Biochemist: How does a nanobody grip a surface where acidic side chains lie among hydrophobic ones? Covering a carboxylate costs it water, so something must compensate. Our target is a DUF2750 domain-containing protein from Gammaproteobacteria.

The target sequence is: MTNELSTDQRVALLVAPDAERLTYFVEKVKESKEVWSLSNEEGYVMVETDDGDCVMVWPDAEFAAQWAVDEWDDCEPVGIALEEFQSTWIPSLEKDEITLAVFPNIEDEGRLTSASELKVLLEG

The starting nanobody is: EVQLVESGGGLVQPGGSLTLSCAASGFPIILFSMAWYRQAPGKKRELVAGISFLGRTKYMDSVKGRFTISRDNAKNSVYLQMNSLRAEDTAVYYCAAKSALYRDGEEGELYWGQGTLVTVSS

A model of the two together, with the target as the first chain:
């Protein structure tokens, strides 16, 4: 139940540098208490990169929904309570060395952030 | 490291009830889809009930309305409430887990518990 972004504000975030999108993500999820990702019937989407596997996360459902196209067209946004994300997801991703692609957009896969790094940012 | 431990099996009369529990350790079940399977002597192991990482449930036809699967992510446990038990429900019941971290084109690995015996007999 936080402030909704205007269309102009959403476009501004999508074209912003990855560091600014990471900052917005951290601030937004701390306010909303929700982290968003994508899932289908098989699970949450995990993407293979040169540095290993990563999970994509977004600050709200609408940004996540923009990625539910092409190979992800069977996916939908799924909200994760921030408390569950911090207490359960982060330790599990750390253990398996799975990184996060934070707030990707269509032209930029977002900042690849370790679970350990994101843990610190969310605690700060 | 990854472990699933079932409990709650036993001998029960037809029409009776049992609650099976599955305690997981070494991984958080919130990142997994969970299920109960059973295997009667001389038969193949079959899916009894499933509960997805999102909480969606499914049941084999013969147990619908009698069995209820549930998950408690805070306790890292999954349960199977079995009511109106019948002789044909006699089997070893297994807890199973499959990672919900999905990579396109890959079959997820199932992790299995050791099983708990349920005997329905007069």

Structural biologist: Every structure and outcome here is computed, and none is measured. Numbering runs sequentially along each chain, not by an antibody scheme. Each design is built on and compared with the best so far, the reference.

Biochemist: What happens with L54M in the binder's CDR2 and R103W in CDR3?

Structural biologist: Predicted affinity decreases. Binder L54 only grazes the target, while R103 lies against target M46 and forms a salt bridge with D53. The variant has no reliable pose, but losing that charge pair is a plausible cause. The start remains the reference.

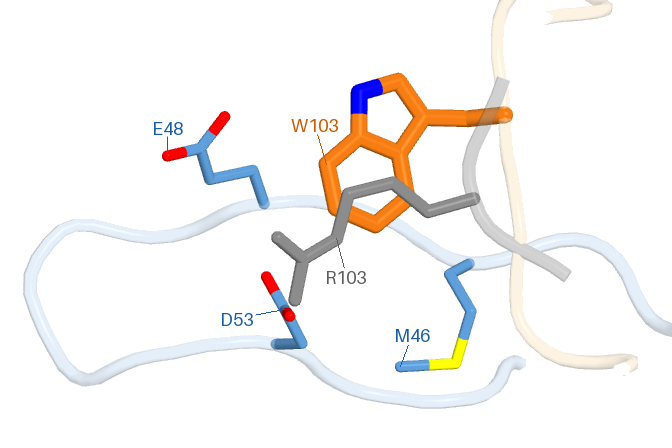
R103W near target M46, E48 and D53, with the old side chain gray, the new one orange and target residues blue. In every panel, a dashed line is a polar contact in that particular model; the text goes by what most predictions agree on, which may be fewer bonds.

Biochemist: And G26D in CDR1 with Y102L in CDR3?

Structural biologist: The pair is predicted to be harmless, without gain, so neither stays. Position 26 goes from brushing target K95 to a hydrogen bond with it involving backbone. Leucine at 102 loses tyrosine's contact with target N40 but keeps those with E42 and G43, plus the backbone hydrogen bonds to Y44 and M46, which need no ring.

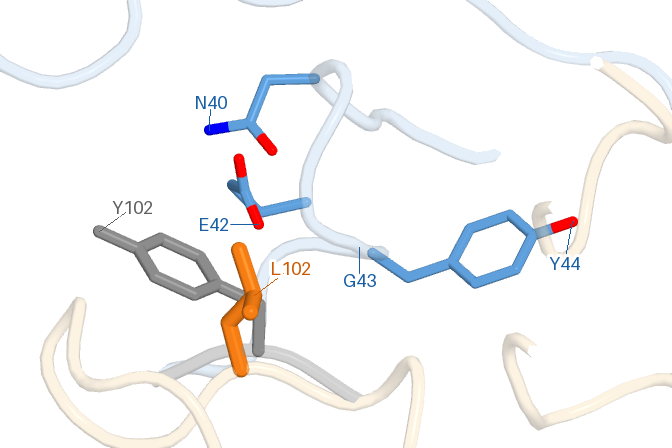
Y102L beside target N40, E42, G43 and Y44.

Biochemist: What about G26Y and L31E, both in CDR1?

Structural biologist: The predicted effect is negative, and both are dropped. Binder G26 hardly engages the target, whereas L31 rests on target W89. No dependable pose emerges; a carboxylate probably suits that indole poorly, though the bulky tyrosine could also contribute.

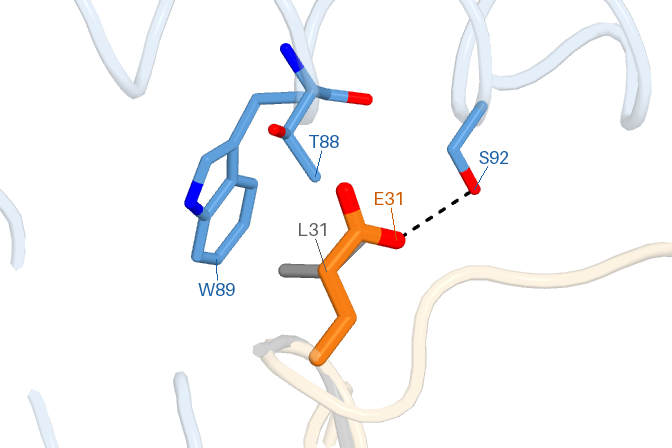
L31E with target T88, W89 and S92.

Biochemist: How does L101M in CDR3 fare alone?

Structural biologist: Predicted affinity is about the same, so leucine stays. It contacts target M46, while methionine lies against Y44 and W89. This hydrophobic patch seems to accept either nonpolar chain.

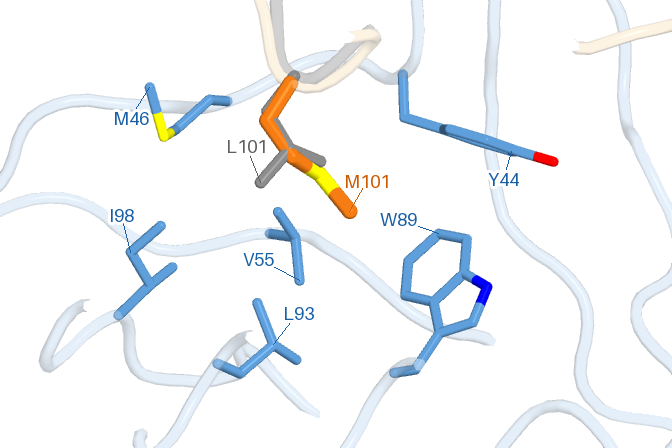
L101M among target Y44, M46 and W89.

Biochemist: And reversing a CDR3 charge with D104R?

Structural biologist: Predicted affinity increases. The aspartate has no lasting partner, but arginine forms a salt bridge with target D74, leans on W72 and hydrogen-bonds to the E71 backbone. Its reach and positive charge appear to suit this acidic loop. This design becomes the reference.

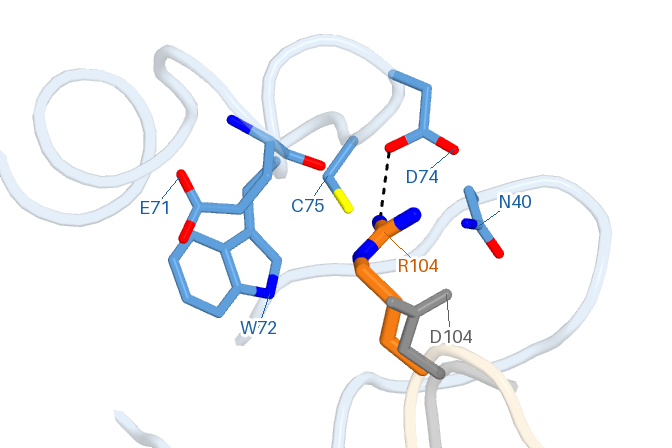
D104R near target E71, W72 and D74.

Biochemist: What does Y102V do on that background?

Structural biologist: It is predicted to be tolerated, with no advantage, so tyrosine stays. Here binder Y102 hydrogen-bonds to target N40, contacts E42, G43 and V45, and pairs its backbone with Y44 and M46. Valine merely skims Y44 and M46. The contacts don't explain why that loss costs so little.

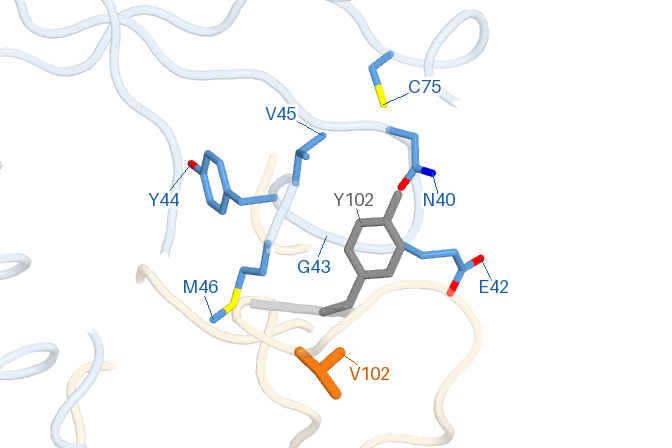
Y102V alongside target N40, E42, G43, Y44, V45 and M46.

Biochemist: Suppose F53L in CDR2 accompanies Y102L.

Structural biologist: Predicted affinity is lower, and the reference stands. Binder F53 covers target S39, G43 and Y44, beside the stretch that binder Y102 contacts. The variant cannot be placed reliably. Since Y102L appears in an earlier neutral pair, I suspect the loss of the flat ring at 53.

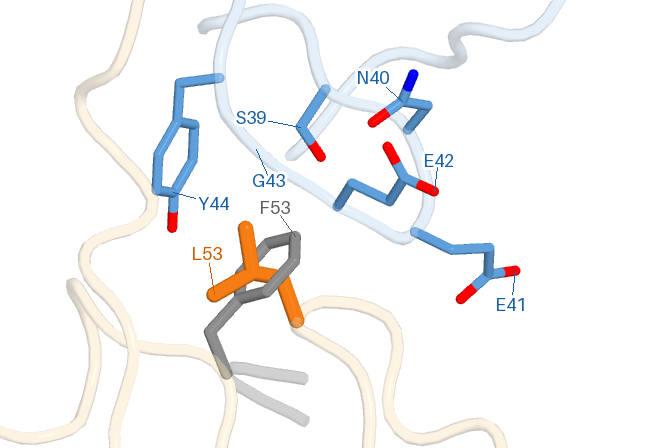
F53L near target S39, G43 and Y44.

Biochemist: And F53M with Y102Q?

Structural biologist: That is predicted to be severely damaging, so neither is kept. Both rings that lie against target G43 are gone, and the new pose is uncertain. Flexible chains may cover this loop less well, but I cannot separate the substitutions' effects.

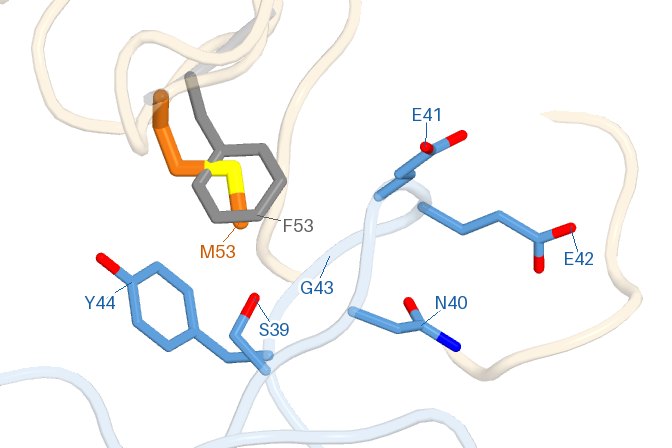
F53M beside the target stretch from S39 to Y44.

Biochemist: What about S52N and F53H in CDR2?

Structural biologist: The predicted effect is positive. Binder S52 has no stable contact, whereas asparagine hydrogen-bonds to the target E41 backbone. Histidine keeps a ring against target G43 and Y44 and now hydrogen-bonds to S39. Binder L54 also settles onto target V78. Either new polar group could be responsible, and both enter the reference.

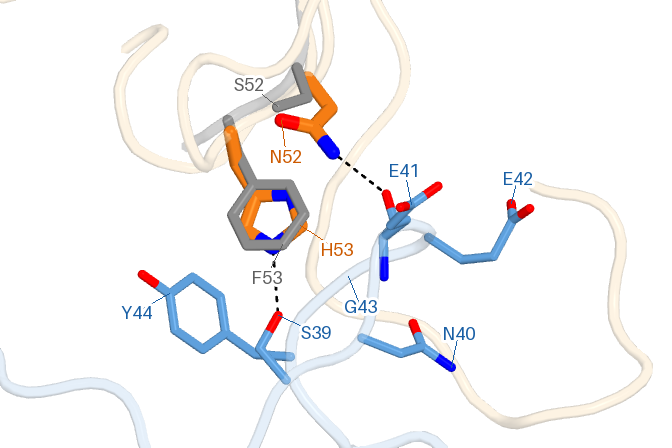
F53H and S52N with target S39, E41, G43 and Y44.

Biochemist: How about L101E and R103W in CDR3?

Structural biologist: Predicted affinity decreases sharply, so the reference holds. There, binder L101 contacts target Y44 and W89, and binder R103 forms salt bridges with target E48 and D53. Glutamate only brushes target N40 and M46, while tryptophan lies against V47, W72 and E109. The pose shifts, and binder R56 loses its bridge to target E76. Both a charge at a hydrophobic patch and the missing cation could hurt.

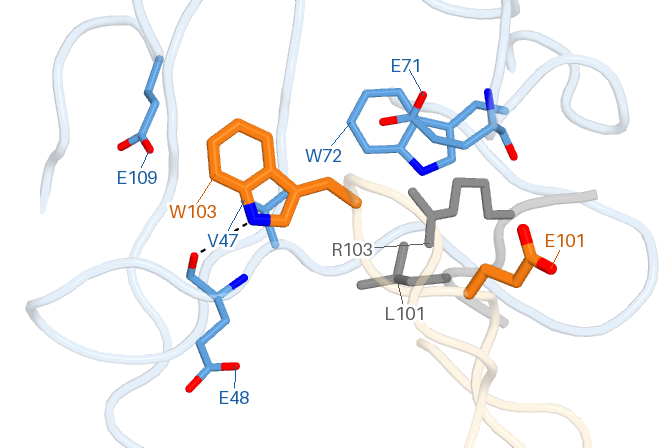
R103W and L101E near target V47, E48, W72 and E109, with the old binder laid onto the new pose.

Biochemist: What comes of H53D with R104H?

Structural biologist: They are predicted to be very harmful and are discarded. No trustworthy pose results. Aspartate replaces the ring at target G43 and Y44 with a negative charge near an acidic loop. Histidine, shorter than arginine and mostly neutral, probably cannot maintain the salt bridge to target D74.

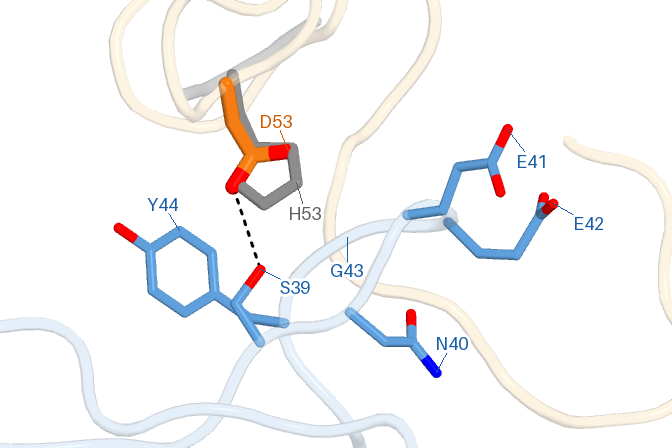
H53D near target S39, E41, E42, G43 and Y44.

Biochemist: And tyrosines in CDR3, A100Y and R103Y?

Structural biologist: The predicted effect is strongly negative, and neither carries forward. Binder A100 pairs its backbone with target Y44, but tyrosine there finds no steady partner. Position 103 trades its bridges to target E48 and D53 for contact with V47 and W72. The pose shifts much as with L101E and R103W, which suggests, without isolating it, that binder R103 anchors the orientation.

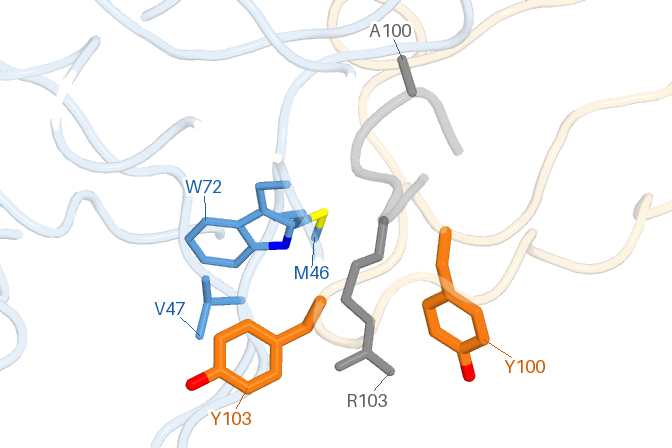
R103Y and A100Y near target M46, V47 and W72, with the old binder overlaid on the new pose.

Biochemist: What of I30R in CDR1 with Y102H?

Structural biologist: Predicted affinity is essentially unchanged, as is the reference. Arginine retains isoleucine's contacts with target E84 and T88 and adds a salt bridge to E84. Histidine loses tyrosine's hydrogen bonds and only grazes target E42, Y44 and M46. The effects may cancel, or both may be small.

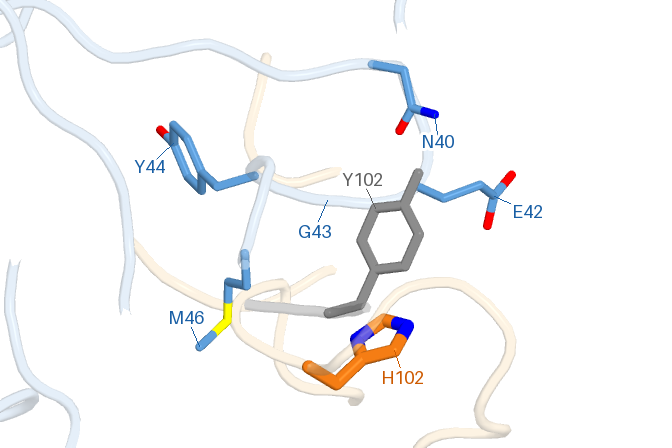
Y102H beside target N40, E42, Y44 and M46.

Biochemist: And removing just the hydroxyl, with Y102F?

Structural biologist: The predicted effect is neutral, so it isn't adopted. Phenylalanine loses the hydrogen bond to target N40 but preserves contact with E42 and G43 and the backbone pairing with Y44 and M46. The hydroxyl seems dispensable.

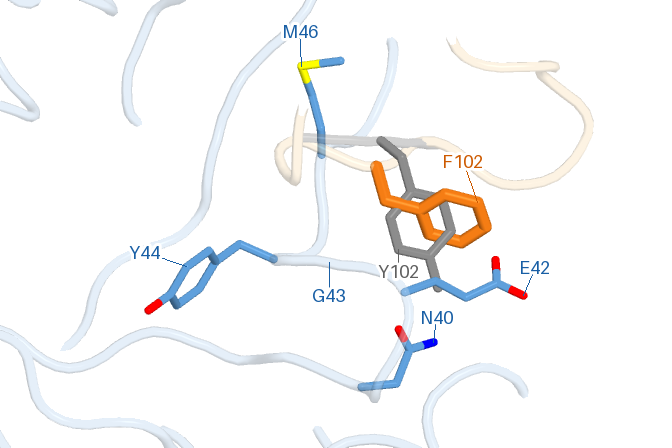
Y102F with target N40, E42, G43, Y44 and M46.

Biochemist: How does S33N in CDR1 do with Y102K?

Structural biologist: Predicted affinity is higher, and both join the reference. Serine has no persistent contact, while asparagine hydrogen-bonds to the target E42 backbone. Binder H53 also gains contact with that glutamate. Lysine gives up tyrosine's hydrogen bonds and lightly touches target E42, Y44 and M46. The asparagine bond is the visible gain, though lysine's charge may also suit the acidic surroundings.

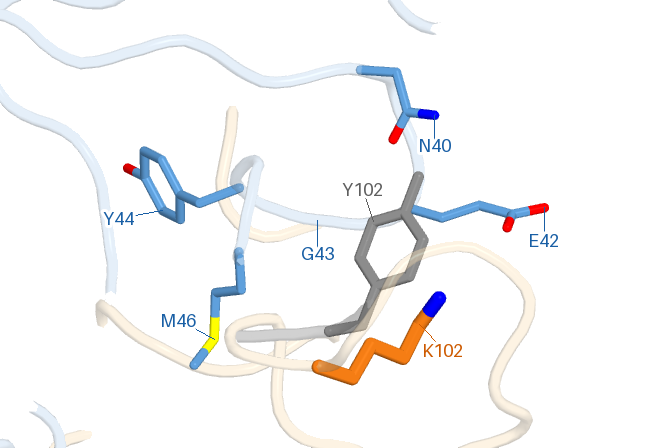
Y102K near target N40, E42, Y44 and M46.

Biochemist: Which design ranks highest overall?

Structural biologist: The one carrying S33N, S52N, F53H, Y102K and D104R. Its predicted affinity is far higher than the start's, with moderate confidence in the modelled interface.

Its sequence is: EVQLVESGGGLVQPGGSLTLSCAASGFPIILFNMAWYRQAPGKKRELVAGINHLGRTKYMDSVKGRFTISRDNAKNSVYLQMNSLRAEDTAVYYCAAKSALKRRGEEGELYWGQGTLVTVSS

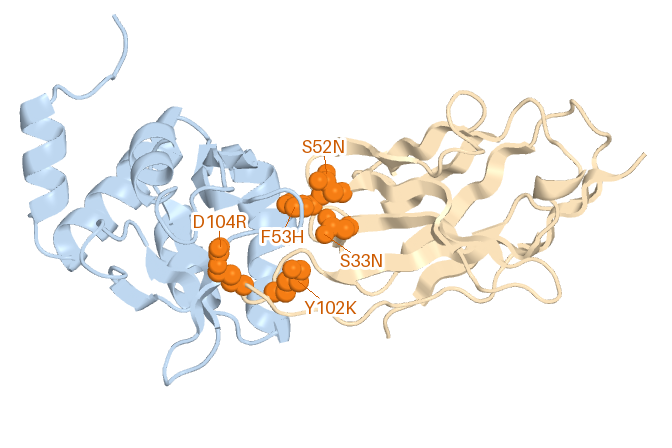
The whole final complex, with the target pale blue, the binder pale orange and side chains that differ from the start as orange spheres.

Biochemist: So what does this target want from a binder?

Structural biologist: The predictions favor long, positive side chains facing its acids: binder R56 at target E41 and E76, binder R103 at target E48 and D53, and binder R104 at target D74. They also favor hydrogen bonds to the target's E41 and E42 backbone, supplied by asparagines at 52 and 33, and a ring at 53, where histidine can also bond to target S39.

Nonpolar chains at binder 31 and 101 cover the patch around target W89, and the small binder A100 pairs its backbone with target Y44. Position 102 accepts varied side chains.

The predictions disfavor acids at binder 31, 53 or 101, aromatics replacing R103, bulk at 100, histidine at 104 and losing the ring at 53. Each of those warnings is inferred from paired substitutions, and among the predicted gains only D104R is isolated.